Designing a minibinder for a tail fiber assembly protein

The target is a tail fiber assembly protein from Enterobacterales, or possibly one domain of it. Its binding site combines strand, helix and loop residues, with hydrophobic side chains alongside polar and charged ones.

Target sequence: MKVFYSAIDNSFYPNELHDQYVAAGNWPDDAVEVSNKLFQEFITAPAGKERKAGADGMPRWVDVQPPSKIELIAQAEYKKTELMSQANSEIAPLQDAVDLNMAKADEVTALQSWKKYRVLLNRVDIDAAPEIDWPVAPE

Starting binder, 64 residues: SDYDRLKALTDRLKRNGPSDSLYRQIAEVIKRSPDNIDTWYNDFGLSNDQFVELMKEVDKILRE

Folding the sequences together gives this model.
């Protein structure tokens, strides 16, 4: 099988799909044919390694690095944003039902649980990442 | 999504073995969204033999 490597994309491309990639505008400009031996060696990372393009334009293994404090804070911020969005989506229809005096007893209880969750979630300090006690969402 | 469909089709291929119907369904997704080899090996877990056969059959279908 004829295989190409793109150092810019750090990815392998099969010749069989070349015309499809070109049609999609996704064939890399820096594609270089590589041996099947090199492809087999670098397609799947061993434990604790990740593939990176070397200065010679060929793949190499580097150690996977743990995330920095800044990256951990960014991950926590993303998670908090997603959980807040979920909480808001759960609360909105329950609140409408309560506001219109159409809420069932279980909807009143659910609304209170989601609002409590949202209060605790809003108080999460992402700067404390990775040591964050995330509140547990209502069922 | 095309990724989710491709994964589901690939899981069926691994579970049930290859078929012309599966290859044709995979080719339709590839026609819209060709992906790199890393996805097939690392996300979908195809063996080398499975991937080589897949590329051969999809290439034939796409050239019809």
């Amino acid at each position: 099988m004829k295989v190409f490597y793109s150092a810019i994309d750090n990815s392998f491309y099969p010749n069989e799909l070349h015309d499809q990639y070109v049609a999609a505008g996704n064939w890399p400009d820096d594609a270089v044919e590589v041996s099947n031996k090199l492809f087999q060696e670098f397609i799947t990372a061993p434990a604790g390694k990740e593939r990176k393009a070397g200065a010679d334009g060929m793949p190499r293994w580097v150690d996977v690095q743990p995330p920095s404090k800044i990256e951990l804070i960014a991950q926590a911020e993303y998670k908090k944003t997603e959980l807040m969005s979920q909480a808001n989506s759960e609360i909105a229809p329950l609140q409408d039902a309560v506001d219109l005096n159409m809420a069932k007893a279980d909807e009143v209880t659910a609304l209170q649980s989601w609002k409590k969750y949202r209060v605790l979630l809003n108080r999460v300090d992402i700067d404390a990442a990775p040591e964050i006690d995330w509140p547990v969402a209502p069922e | 999504s095309d990724y989710d469909r491709l994964k589901a089709l690939t899981d069926r291929l691994k579970r049930n073995g290859p078929s012309d119907s599966l290859y044709r369904q995979i080719a339709e997704v590839i026609k819209r969204s060709p992906d790199n080899i890393d996805t097939w090996y690392n996300d979908f877990g195809l063996s080398n033999d499975q991937f080589v056969e897949l590329m051969k059959e999809v290439d034939k279908i796409l050239r019809e």

The site includes target strand residues S11 to P14 and R51, helical residues L17, Y21, F39 and I43, and M1 at the start of the chain. The binder meets it mainly with helix 3, the loop before it, and helix 4. All structures and binding effects described here are computed, and none has been measured. Each variant is made from the best design so far, called the template, and compared with it.

1. What does N36Y do in the binder's loop before helix 3? It is computed to be strongly unfavorable. The asparagine rests against target S11 and Y13, with a backbone hydrogen bond to target Y21. With tyrosine, no reliable binding arrangement emerges, perhaps because the ring needs more room than this spot offers.

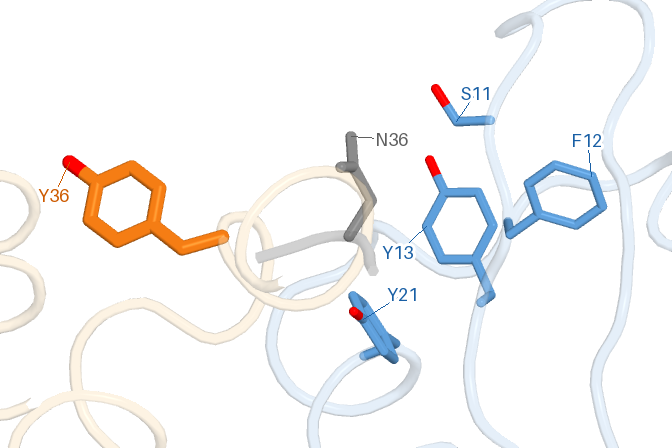
N36Y overlaid on the template's pose, with the old side chain gray, the new one orange, and target S11, F12, Y13 and Y21 blue. Each close-up shows one of several predicted models, with close polar atoms joined by dashes; the description keeps to bonds found in a majority of the models.

2. How does D38E fare in binder helix 3? It is predicted to destabilize the complex greatly. The aspartate forms a hydrogen bond to the backbone of target F12 and a salt bridge with target R51. Glutamate keeps the charge, yet the binder's placement becomes uncertain, which suggests that these bonds depend on side-chain length.

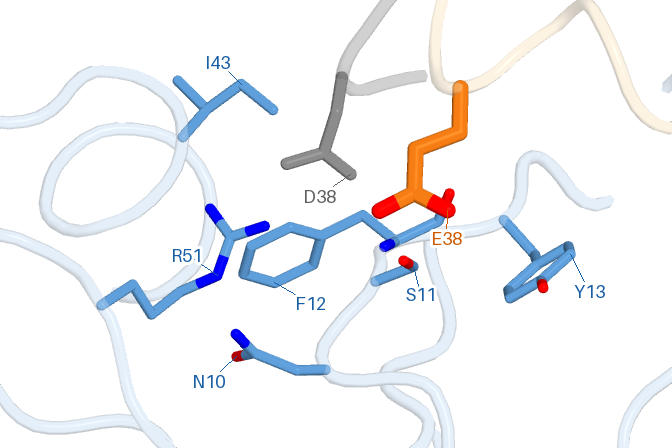
D38E laid onto the template's pose near target S11, F12 and R51.

3. What about P34W, in the binder's loop? The substitution is computed to be highly unfavorable. Proline lies against target Q20, Y21 and A24, whereas the tryptophan variant cannot be positioned with confidence. Added bulk or lost loop rigidity could be responsible.

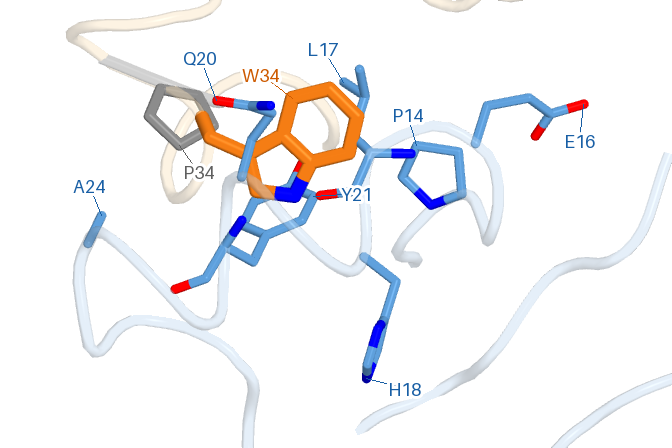
P34W on the template's pose beside target Q20, Y21 and A24.

4. How does the loop respond to N36I? A large destabilization is predicted. The asparagine's contacts with target S11, Y13 and Y21 give way to a poorly defined complex. Isoleucine is smaller than tyrosine, but it branches next to the backbone and may still be too bulky for this turn.

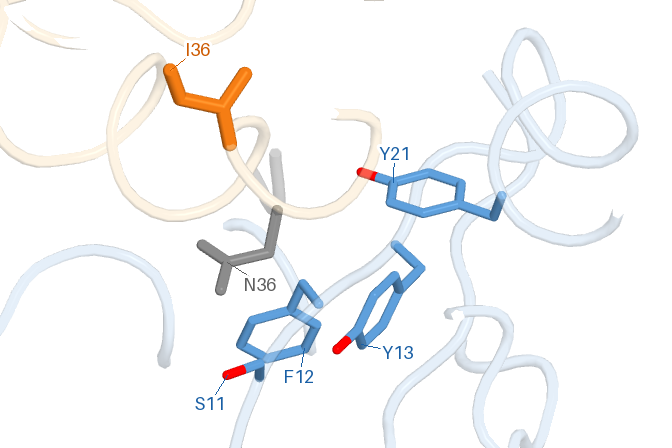
N36I superimposed on the template, with target S11, Y13 and Y21.

5. What follows when D38K reverses a charge in helix 3? The change is computed to be very unfavorable, and the binder finds no clear placement. Lysine cannot accept a hydrogen bond from the target's F12 backbone, and target R51 would probably repel it.

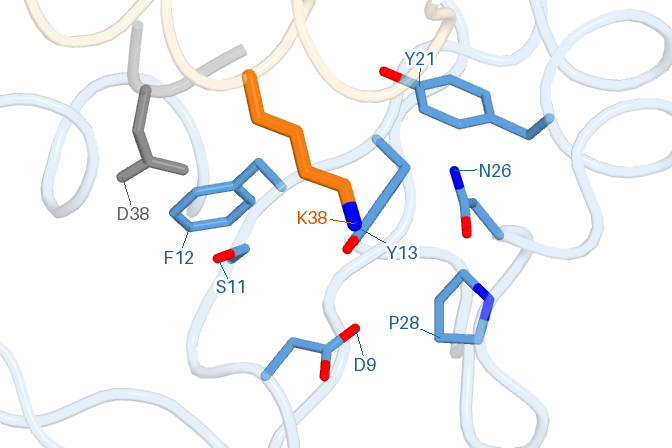
D38K placed in the template's pose near target S11, F12 and Y13.

6. What is the effect of R63Y, near the end of binder helix 4? It is predicted to destabilize the complex severely. Arginine forms a salt bridge with target D19 that tyrosine cannot make, and the variant has no dependable bound structure. The lost charge may matter, although one salt bridge hardly explains so large an effect.

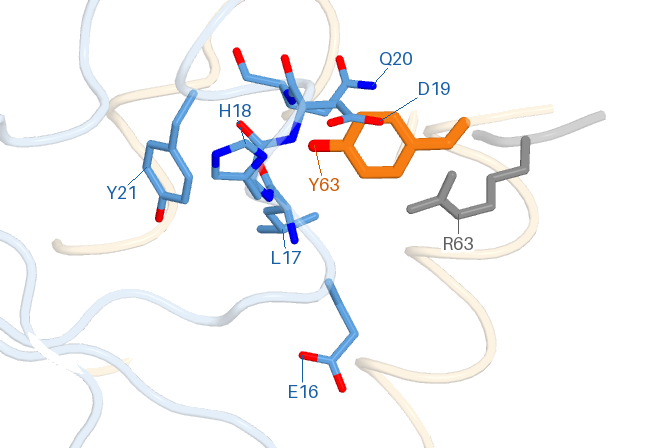
R63Y overlaid on the template beside target E16, D19 and Q20.

7. What happens to the loop with N36P? This substitution is computed to be favorable, and the variant becomes the template. Proline stays against target S11 and Y13 but gives up the backbone hydrogen bond to Y21. Binder P34 trades its contact with target Q20 for a backbone hydrogen bond to target N26, while binder D38 and F51 gain contacts with target S11 and P14, respectively. A compact ring that restricts the backbone plausibly holds the loop in a shape suited to the site.

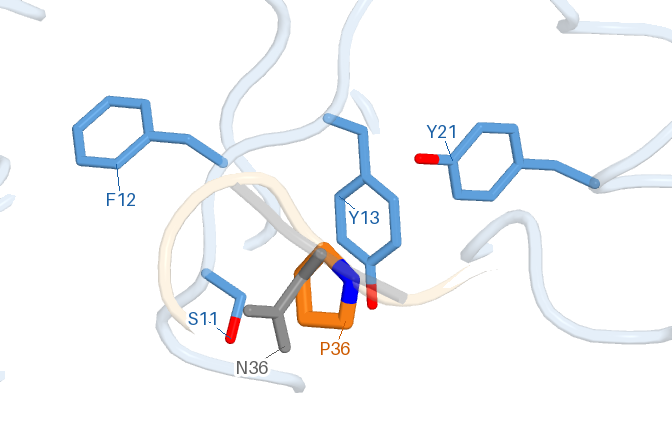
N36P with target S11, F12, Y13 and Y21.

8. How does D38I perform on this template? It is predicted to be strongly destabilizing. Aspartate now touches target S11 as well as bonding to F12 and R51, while the isoleucine variant has no settled position. A hydrocarbon side chain can make neither polar bond, which is the likely cost.

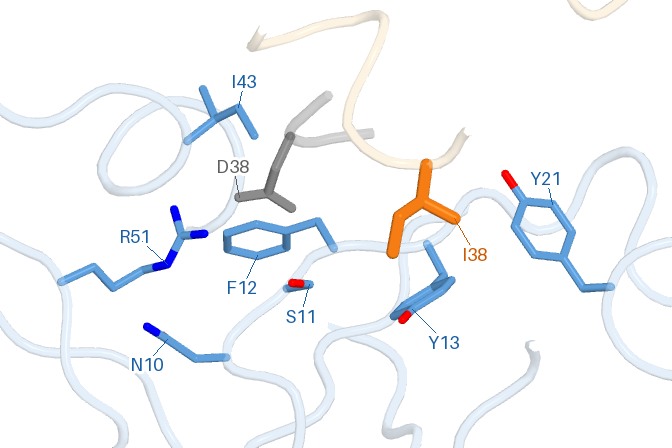
D38I laid onto the template's pose near target S11, F12 and R51.

9. What does F51I do in binder helix 4? It is computed to be unfavorable. Phenylalanine reaches target M1 and P14, but isoleucine keeps no consistent contact with the target, and binder M55 also loses touch with target E16. The shorter side chain appears unable to span the gap.

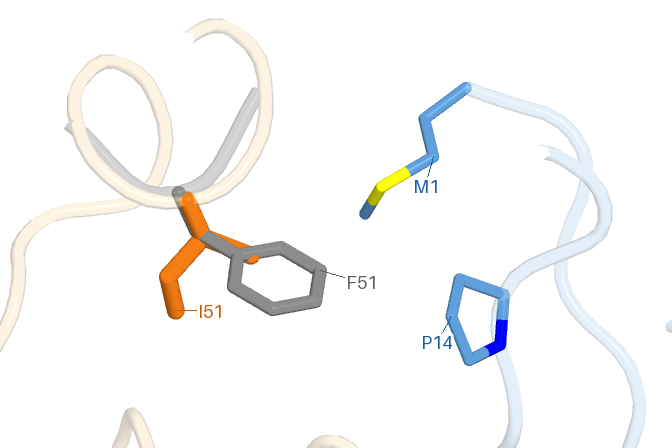
F51I with target M1 and P14.

10. And an aromatic ring in helix 3, through D38F? The complex is predicted to be greatly destabilized, with its geometry left uncertain. Whatever packing phenylalanine might offer, it apparently cannot replace the aspartate's bonds to target F12 and R51.

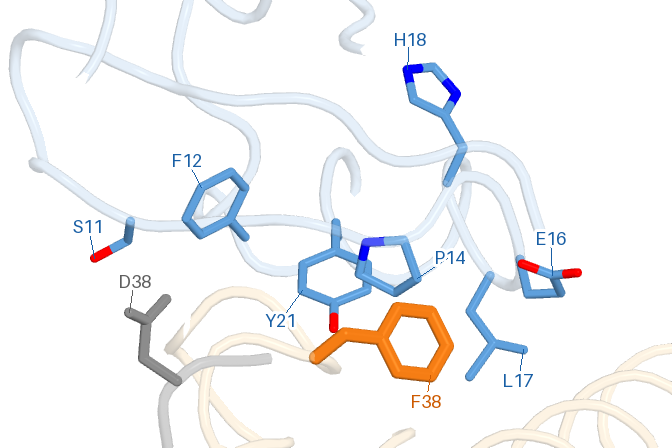
D38F superimposed on the template near target S11, F12 and P14.

11. Where does P36L leave the binder's loop? The substitution is computed to be highly unfavorable. Proline fits against target S11 and Y13, whereas leucine yields no trustworthy arrangement. As with tyrosine and isoleucine, excess bulk is a reasonable explanation, and the backbone restraint is lost too.

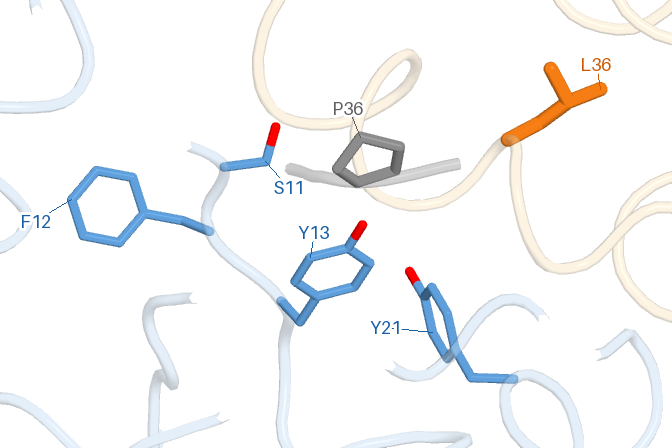
P36L on the template's pose beside target S11, Y13 and Y21.

12. What of a small polar residue there, with P36S? It is predicted to destabilize the complex, though less than leucine does. Serine keeps the contact with target Y13 and loses the one with S11. A small residue seems to fit, but without proline's packing or rigidity.

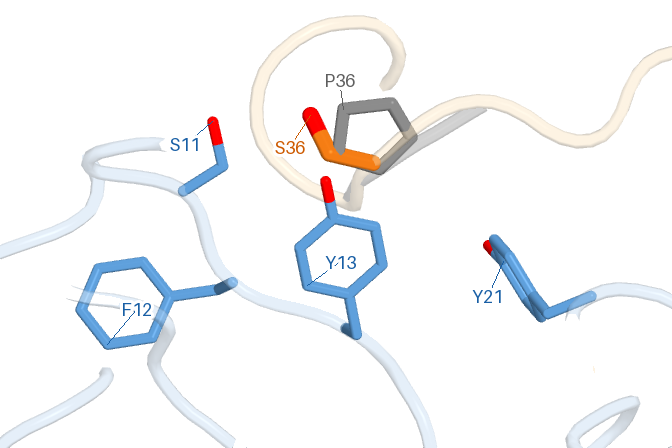
P36S with target S11, F12, Y13 and Y21.

13. How does Y41I fare in binder helix 3? It is predicted to stabilize the complex and joins N36P in the template. Tyrosine lies against target F39 and I43, while isoleucine touches only I43, so the contacts alone do not explain the gain. A compact aliphatic group may sit more comfortably beside this hydrophobic patch.

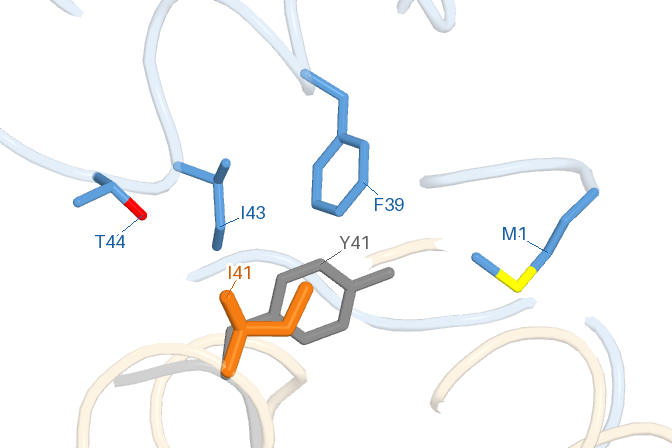
Y41I with target M1, F39, I43 and T44.

14. What comes of D38W in the same helix? It is computed to be very unfavorable, and no well-defined complex results. Tryptophan is large and uncharged, so it presumably cannot reproduce the aspartate's fit among target S11, F12 and R51.

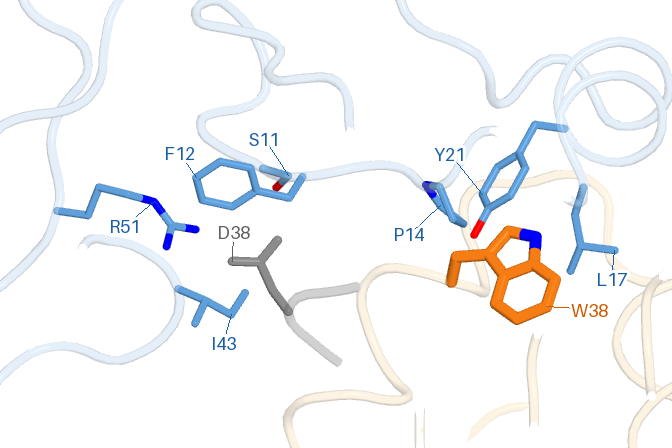
D38W placed in the template's pose near target S11, F12 and R51.

15. What if F51E brings a charge to helix 4? A large destabilization is predicted. Phenylalanine covers target M1 and P14, while the glutamate variant cannot be placed reliably. Putting a charge against those nonpolar side chains probably adds to the cost of removing the ring.

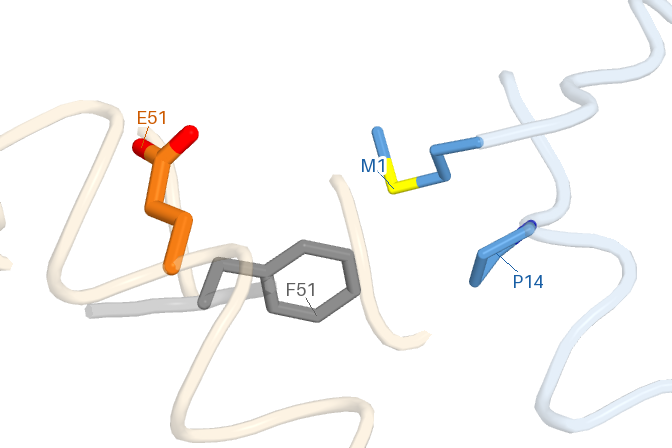
F51E overlaid on the template beside target M1 and P14.

16. What does D35P do in the binder's loop? It is computed to be favorable and is carried forward into the template. The backbone hydrogen bond to target Y21 survives the substitution, and binder N48 regains a hydrogen bond to target Q40 that the starting design also makes. With prolines at 34, 35 and 36, the loop may be held closer to its bound shape.

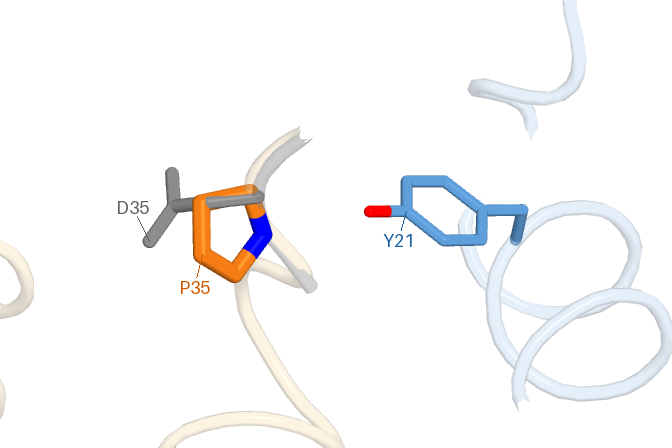
D35P with target Y21.

17. How does V52Y fare in binder helix 4? It is computed to be roughly neutral, so the template keeps valine. Both side chains touch target M1, and tyrosine adds hydrogen bonds to the target's N36 and Q40. Those bonds may only repay the cost of taking polar groups out of water.

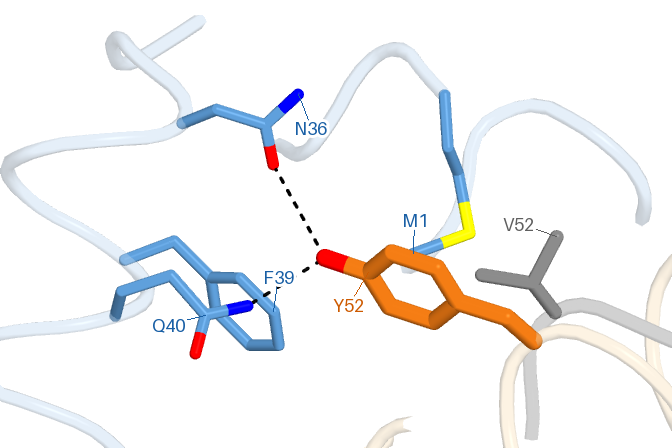
V52Y with target M1, N36, F39 and Q40.

The best design of the series combines D35P, N36P and Y41I. It is computed to be far more favorable than the starting binder, and its interface is predicted with confidence.

Final sequence: SDYDRLKALTDRLKRNGPSDSLYRQIAEVIKRSPPPIDTWINDFGLSNDQFVELMKEVDKILRE

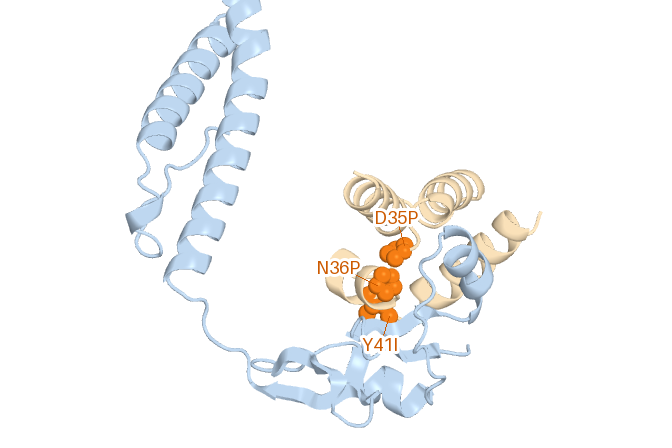
The whole final complex, with the target pale blue, the binder pale orange, and the side chains from D35P, N36P and Y41I as orange spheres.

What, then, does this target want from a binder? The predictions favor an interface centered on binder I37 and D38. I37, which is never varied here, nestles among target V3, F12, Y13, P14, F39 and I43 and makes a backbone-to-backbone hydrogen bond with F12. Position 38 calls for aspartate to engage the target's F12 backbone and R51, and even glutamate is a poor substitute. In the preceding binder loop, prolines are favored at 34, 35 and 36, against target S11, Y13, Y21 and A24.

Around this center, the predictions prefer isoleucine to tyrosine at binder position 41, and phenylalanine at 51 to reach target M1 and P14. Valine is enough at 52. Binder N42 and N48 supply hydrogen bonds and I30, M55 and L62 add packing, though none of these is tested by substitution. Arginine is preferred to tyrosine at binder position 63, even though its salt bridge is absent from the final interface. The changes to avoid are bulky side chains at 34 or 36, replacement of the aspartate at 38, and a shorter or acidic residue at 51.